# Fitting an antibody Fv to a metal-sulfur cluster assembly factor

The chemical problem at this site is how to cover a small hydrophobic patch surrounded by charge. On this metal-sulfur cluster assembly factor, from an Alphaproteobacteria bacterium, a helix exposes valine, alanine and leucine amid several carboxylates and an arginine, with glycine-containing loops alongside. Nothing here has been measured: the structures and all effects on binding are computed predictions.

Target sequence: MTLRDRISALFTSAAPVSPLYEAEGLAGEVLRALGRVIDPELELDIVSLGLVRGLAVQDGVVELRMTLTTPGCPVADQLIGEATEVLEALGYEARLTLELDPPWTPGHISEEGRRRLGAPRG

Starting Fv: VH: QVQLVQSGAEVKKPGASVKLSCKASGYTFTDFYMNWVRQAPGQGLEWIGRIDPEDGETSYAQKFQGRATLTADESTSTAYMELSSLRSEDTAVYFCARSKGRRKANILEYWGQGTLVTVSS VL: DIQMTQSPSSLSASVGDRVTITCRASQSIYLNLNWYQQKPGKAPKLLIYAADTLHSGVPSRFSGSGSGTDFTLTISSLQPEDFATYYCQQSRSDPLTFGQGTKVEIK

Predicted structure:
Amino acid sequence: MTLRDRISALFTSAAPVSPLYEAEGLAGEVLRALGRVIDPELELDIVSLGLVRGLAVQDGVVELRMTLTTPGCPVADQLIGEATEVLEALGYEARLTLELDPPWTPGHISEEGRRRLGAPRG
Amino acid sequence: QVQLVQSGAEVKKPGASVKLSCKASGYTFTDFYMNWVRQAPGQGLEWIGRIDPEDGETSYAQKFQGRATLTADESTSTAYMELSSLRSEDTAVYFCARSKGRRKANILEYWGQGTLVTVSS
Amino acid sequence: DIQMTQSPSSLSASVGDRVTITCRASQSIYLNLNWYQQKPGKAPKLLIYAADTLHSGVPSRFSGSGSGTDFTLTISSLQPEDFATYYCQQSRSDPLTFGQGTKVEIK
């Protein structure tokens, strides 16, 4: 049973956790773009997984506070690198901070993320 | 509101130089790169180079290295492009275009109206 | 230098048609692809940046997709004002390079 399978089995009717922050239009642009960054183990984007802890957009700089599903995530560098590339493709200077405390939990997964994890695999 | 207003059309002979201007308004001039792009009649877009108006640092396409000179005057919020040793293939509309952001932000967000440069004997 | 190749060079379509334009980079540019619209006698206008992000004020019938080397601009329902030439441009590295353009003509 894969990690994805175990997490998917947890979501039958649980309500999603609310977004960690509200953003002006530029932050919405950034959040949508970060949806291109896929966690390869869960096959779900980092925004739907609830890995974005905070986001500030000012003067051409994006400060992104993000976490990981596990403290020793083997793909951490890949996810950080891809998030950085997304921010730079939008035209921003990227400043990423990794915040592992408090720990991520499956409750951080958005409603859309829960639907995708609960969907039959085709 | 961001505006880029370019200087008027130029007619030049081969071997001459031309200096075009691009006056910026509606934003802080030194916060954004200024790019120059040209378009020969009926043809596509060709990037010439870019200048950081804050410190004058430039980058050029190799084809224009040594012939094109980009400068910026912070006091008038005006970017300049000079092209030397003109030839008939330099006949084009020359655009200035402001980047969306600094550094790696090579997205050309706002464009001037263009300046036609005609090079003929 | 990164070469950008657009296809087709021109097309003709009716109002309401779905139009697809493709752009291929000679090496990976990840998401660093932008689309511009240019009408005759006018400067280009930014439509889409970062492969799929609509610039402010661009109608939602325009969309972009792709990553790496293969990118697509789609107009879901062509309108008369969409008659123009469309350019892709890579923003990954200097020199900035453009596709050769795709002229969209309305029947």

Numbering is sequential along each chain, not by an antibody scheme. Binder residues carry VH or VL, and all others belong to the target.

In the starting model, VL Y30 lies against target E85 and V86, and VL N32 and VL A50 meet A89. VH I107, VL Y49, VL A50 and VL T53 gather around L90. At the rim, salt bridges join VH K100 to E29, VH K104 to E88, VL R92 to E85 and VL D52 to R36. This design is the first incumbent, meaning the best so far, on which each candidate is built and against which it is judged.

## VH I107G with VL N32D, A51R and D52P

Swapped into the incumbent, these changes severely impair predicted binding. The candidate has no reliable pose, so we must reason from the old contacts. Glycine removes the VH I107 side chain from L90, proline removes the VL D52 charge facing R36, and VL N32D puts a carboxylate by nonpolar A89. VL A51, which only grazes R36, acquires a like charge. Any of these could contribute.

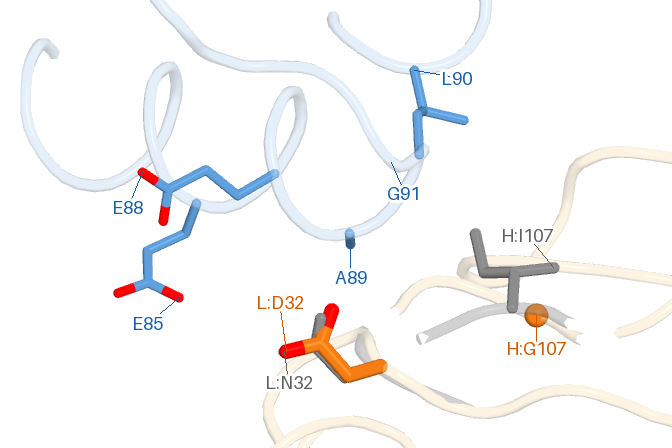
VL N32D and VH I107G are laid onto the incumbent's pose near E88, A89 and L90, with old side chains gray, new ones orange and target residues blue. Each close-up shows one of several predicted models, with close polar atoms joined by dashes; the discussion ignores those that don't recur across predictions.

## VL I29V

VL I29V is predicted to make the Fv neither appreciably tighter nor looser. Neither side chain keeps a steady contact with the target, and CDR-L1 presumably tolerates losing a methyl group. The incumbent stays.

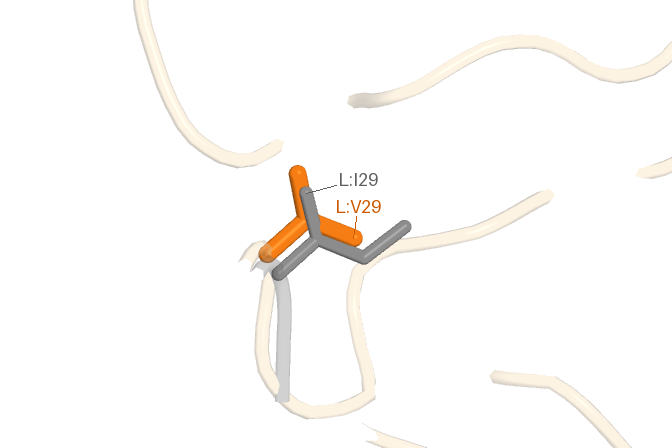
VL I29V is shown, with no target residue close enough to draw.

## VH F29S

The prediction classes VH F29S as strongly affinity-reducing. This CDR-H1 phenylalanine has no lasting contact with the target, and the candidate cannot be placed with confidence, so contacts do not explain the loss.

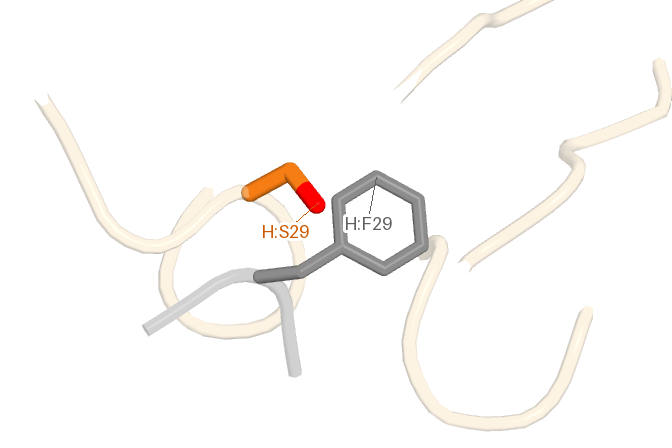
VH F29S is shown, with the target too distant to appear.

## VH F29S with VL T53V

Introduced together, these swaps impair modelled binding, and again the pose is uncertain. VL T53 rests against L90, and valine would replace its hydroxyl with a methyl. The loss is milder than with VH F29S alone, hinting that the valine helps in this background.

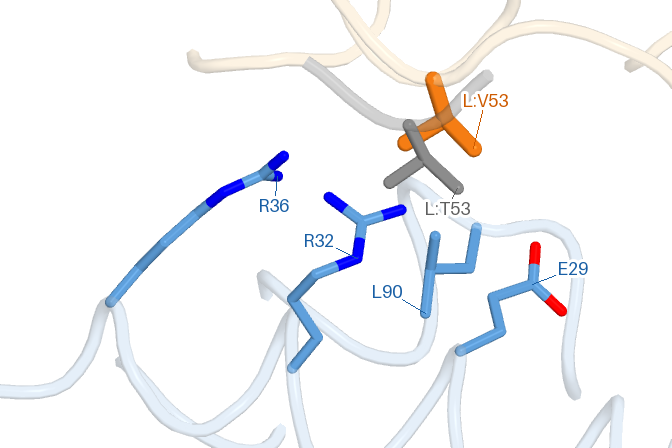
VL T53V is shown near target E29, R32, R36 and L90.

## VH R103L with VL D52A

This pair is expected to make a far looser binder than the incumbent. VH R103 merely brushes E93, whereas VL D52 lies against R36 and pairs with its charge. Losing that salt bridge is the obvious suspect, but there is no dependable new pose and neither swap is isolated.

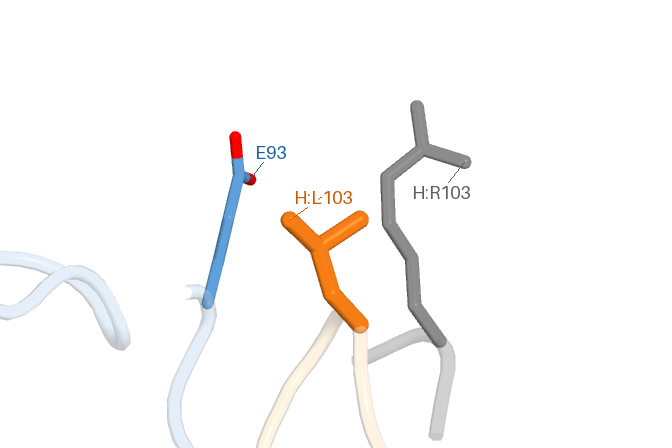
VH R103L is overlaid on the incumbent's pose beside target E93.

## VL D52G and R92L

This candidate is computed to be strongly affinity-reducing. Glycine cannot replace the VL D52 salt bridge to R36, nor leucine the VL R92 bridge to E85. No convincing pose emerges, plausibly because VL gives up charge pairing on both sides of the hydrophobic patch.

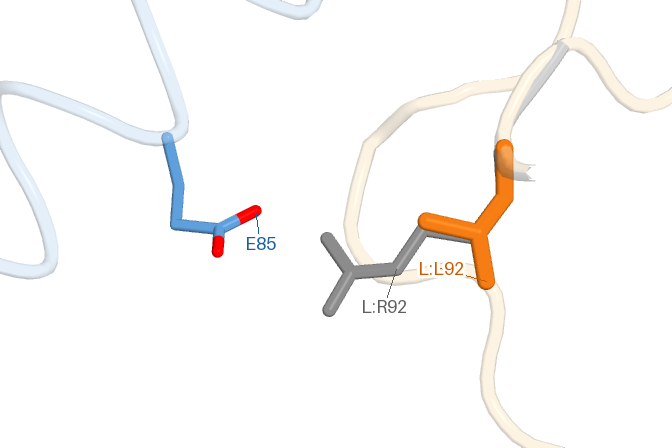
VL R92L is overlaid on the incumbent's pose beside target E85.

## VH I107V with VL Y30S

Placed in the incumbent, these swaps weaken predicted binding. Both shrink side chains that cover the helix, VH I107 at L90 and VL Y30 at E85 and V86. Less buried surface is a reasonable explanation, although the new arrangement is unresolved.

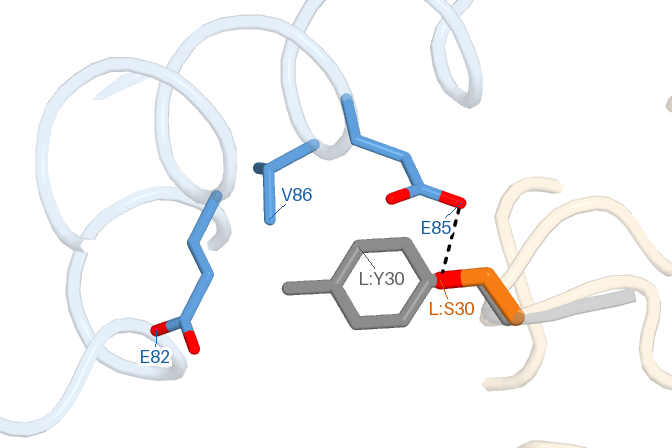
VL Y30S is shown near target E82, E85 and V86.

## VH K104S with VL Y30N, A50W and D52E

The model makes this a much looser binder, with no trustworthy pose. VH K104 gives up the charge that pairs with E88, and VL Y30 the ring that covers E85 and V86. Tryptophan may not fit where VL A50 meets A89 and L90. VL D52E keeps the charge facing R36 but lengthens its reach. The individual costs cannot be separated.

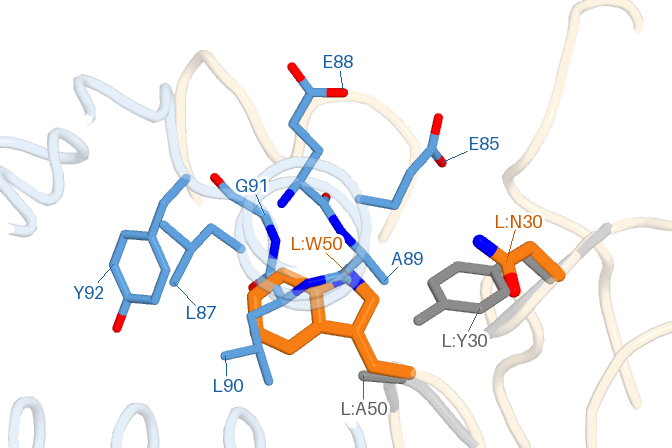
VL A50W and VL Y30N are laid onto the incumbent's pose near target E85, A89 and L90.

## VH M34V, K100R and A105G with VL T53V

This set is predicted to be affinity-enhancing, and all four swaps pass into the new incumbent. VH R100 preserves the lysine's salt bridge to E29 and hydrogen bond to the L90 backbone. VH A105G gives up packing against G91, and VL V53 only skims E29, R36 and L90. VH position 34 makes no steady contact either way.

The gains appear elsewhere in CDR-H3: VH R102 now packs and forms a salt bridge with D59, while VH R103 hydrogen-bonds to the D59 backbone. Meanwhile VH K104 loses its bridge to E88, and VL Y49 its packing against E29. Perhaps the glycine frees the loop to reach D59, but no single swap can claim the credit.

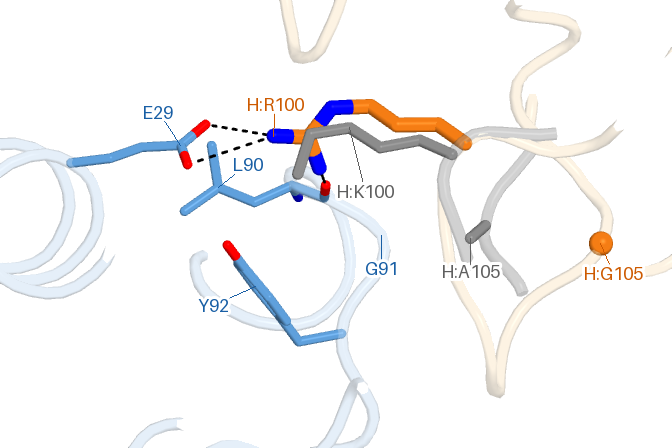
VH K100R and VH A105G are shown with target E29, L90, G91 and Y92.

## VH F29S with VL R92K

Swapped into the incumbent, this pair boosts predicted binding, and both are carried forward. VL K92 retains the salt bridge to E85, and VH S29, like the phenylalanine, has no steady target contact. The contacts therefore leave the gain unexplained. Since VH F29S is costly in the starting design, its effect seems to depend on the surrounding sequence.

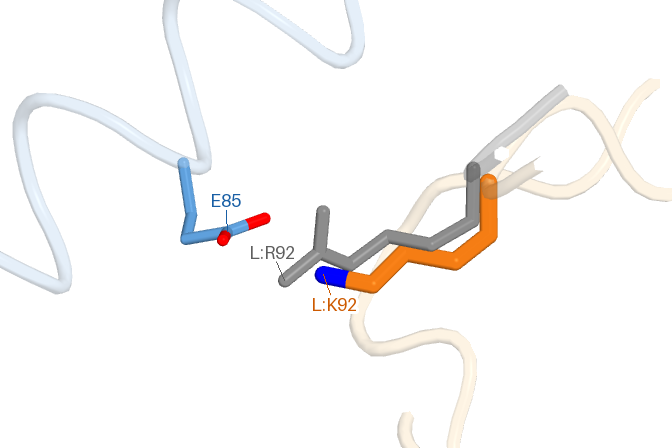
VL R92K is shown beside target E85.

## VH R103D with VL D52W

These swaps are expected to make the Fv looser than the incumbent. By now VH R103 bonds to the D59 backbone, lies across G60 and V61 and pairs with E93, albeit near the positive R95. Aspartate instead sits against Y92 and the like-charged E88. VL W52 contacts A33 and R36 but cannot form the old salt bridge.

VH R102 also loses its bridge to D59, and VH K104 leaves G91. Poorer charge matching probably outweighs a new hydrogen bond from VH R100 to Y92.

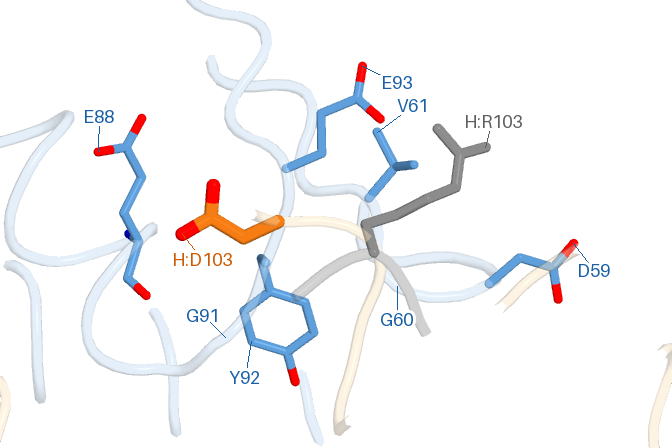
VH R103D is shown among target D59, E88, Y92 and E93.

## VH R103E and I107V with VL Y30K and D52H

The computed class for this candidate is strongly affinity-reducing, and no pose is secure. VH R103E reverses the charge facing E93, while VL D52H removes the carboxylate facing R36. VL Y30K takes the ring off E85, and VH I107V trims a residue now only lightly touching A89, L90 and G91. The disrupted charge pairs are plausible culprits.

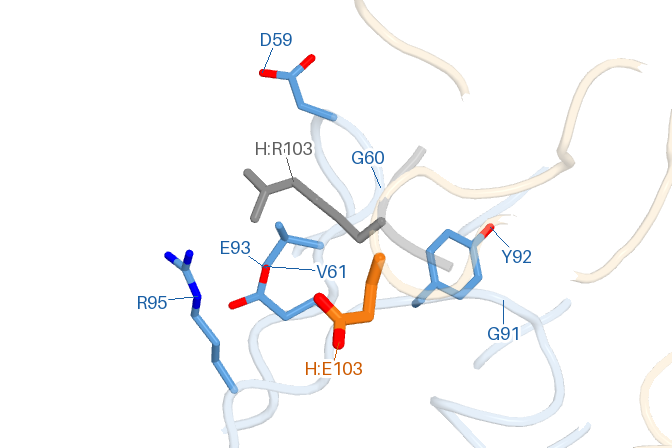
VH R103E is shown near target D59, V61, E93 and R95.

## VH R100I and R103Y with VL L31I and V53R

Added to the incumbent, these swaps impair modelled binding. VH I100 loses both the E29 salt bridge and the L90 backbone hydrogen bond, and hardly reaches L90. VH Y103 trades the arginine's bonds with D59 and E93 for a hydrogen bond to E88, a backbone bond with G91 and packing along E88, Y92 and E93.

VL I31 adds A89 to its contact with R36, and VL R53 settles against L90, but VH R102 leaves D59 and VH K104 leaves G91. The added packing apparently does not repay the lost salt bridges.

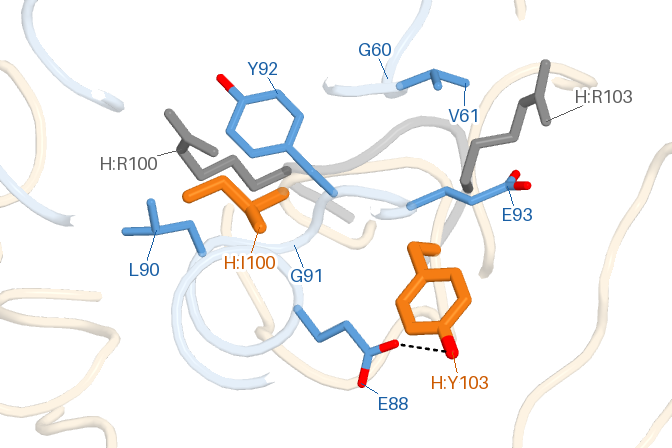
VH R103Y and VH R100I are shown with target E88, L90, G91, Y92 and E93.

## VH K104P

VH K104P is predicted to make a tighter binder, which becomes the incumbent. The lysine lies against E88, G91 and Y92, yet proline holds no steady contact at all. Instead the pose shifts. VH R100 gains a hydrogen bond to Y92, VH R102 gives up D59, VH R103 leaves G60, and VH D31 moves against D59 despite their like charges.

In this pose, the backbone from VH G101 to VH R103 hydrogen-bonds with the target backbone at G91, and VH R102 does so at G60 as well. Proline restricts backbone rotation, so it may favor a loop shape that suits this pairing.

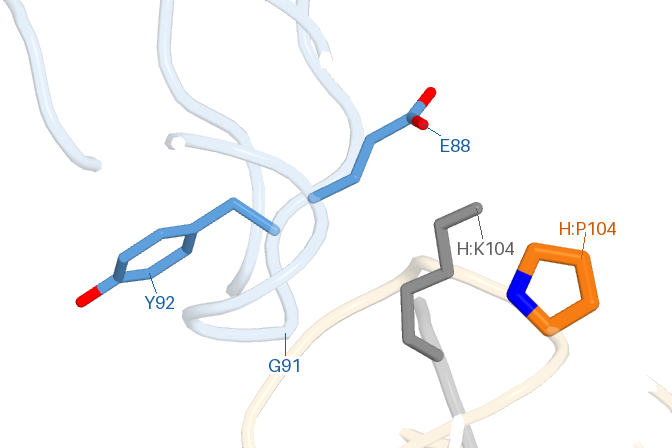
VH K104P is shown near target E88, G91 and Y92.

## VH F32Y, R102K and R103G with VL L31F

The prediction for this set is affinity-reducing. VH Y32 still meets D59, and VL F31 still meets R36. VH K102 and VH G103 keep their backbone-to-backbone bonds, but the lysine loses packing against G60 and V61, and the glycine loses packing against E88 and G91 and a hydrogen bond to the E88 backbone.

VH N106 also lets go of G91. New contacts, from VH P104 to E88 and from VL A50 to R36 and L90, seem not to compensate, suggesting that the arginine side chains help seat the loop.

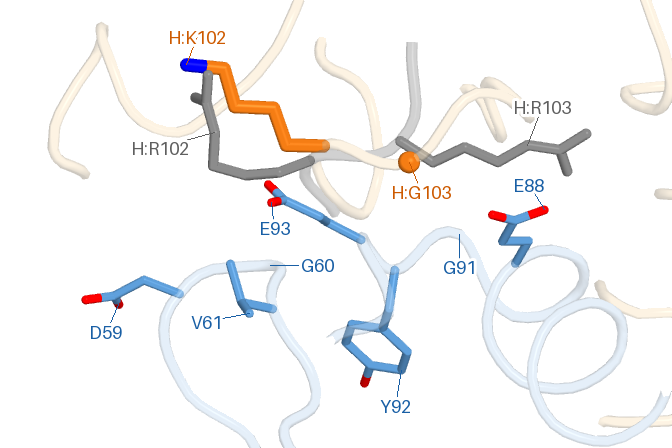
VH R102K and VH R103G are shown with target G60, V61, E88 and G91.

## VH G101L

Swapped into the incumbent, VH G101L greatly impairs predicted binding. Glycine pairs its backbone with that of G91, whereas leucine lies against G91 and Y92 without this bond. VH R100 loses its hydrogen bond to Y92 and VH D31 leaves D59, although VH P104 gains contact with G91 and VL A50 with L90. The bulky side chain probably prevents the close backbone approach that glycine allows.

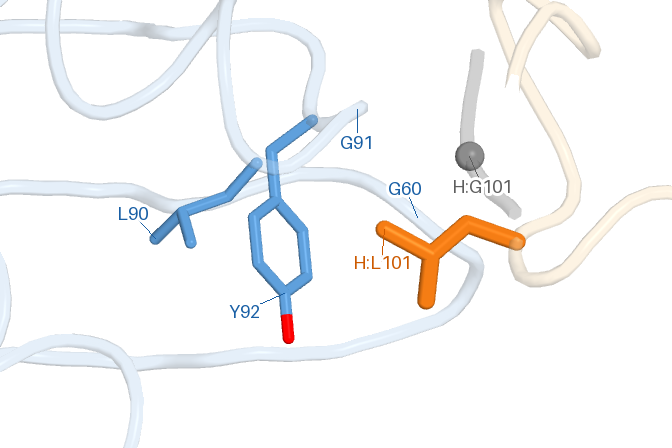
VH G101L is shown near target G60, L90, G91 and Y92.

## The final design

The best design overall is the VH K104P candidate, predicted to bind far better than the start. It carries VH F29S, M34V, K100R, K104P and A105G, together with VL T53V and R92K.

Final Fv: VH: QVQLVQSGAEVKKPGASVKLSCKASGYTSTDFYVNWVRQAPGQGLEWIGRIDPEDGETSYAQKFQGRATLTADESTSTAYMELSSLRSEDTAVYFCARSRGRRPGNILEYWGQGTLVTVSS VL: DIQMTQSPSSLSASVGDRVTITCRASQSIYLNLNWYQQKPGKAPKLLIYAADVLHSGVPSRFSGSGSGTDFTLTISSLQPEDFATYYCQQSKSDPLTFGQGTKVEIK

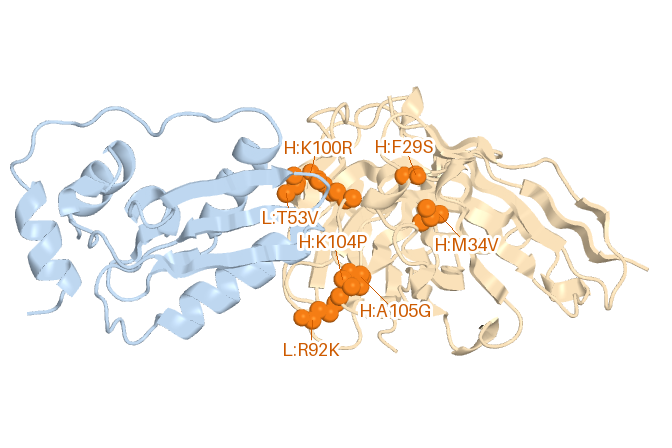
The final complex shows the target in pale blue and the binder in pale orange, with side chains that differ from the start as orange spheres.

## What this target wants from a binder

The predictions favor a CDR-H3 that lays its backbone against target G60 and G91. The clearest evidence comes from single swaps: glycine is much preferred to leucine at VH 101, and proline to lysine at VH 104. Arginines at VH 102 and 103 supply packing, and VH N106 adds a hydrogen bond to G91.

On the helix, the models favor nonpolar and aromatic cover, with VH I107 and VL Y49 at L90 and VL Y30 at E85 and V86, while compact VL N32 and VL A50 meet A89. At the rim they favor complementary charges: arginine at VH 100 for E29 and aspartate at VL 52 for R36. Not every salt bridge is needed, since those to E88 and D59 disappear as predicted binding improves.

Every candidate replacing VL D52, VL Y30, VH R103 or VH I107 fares worse, although always alongside other swaps. With that caveat, the predictions argue against removing the acid facing R36, thinning the cover on the helix or putting an acid at VH 103, and more directly against adding bulk at VH 101.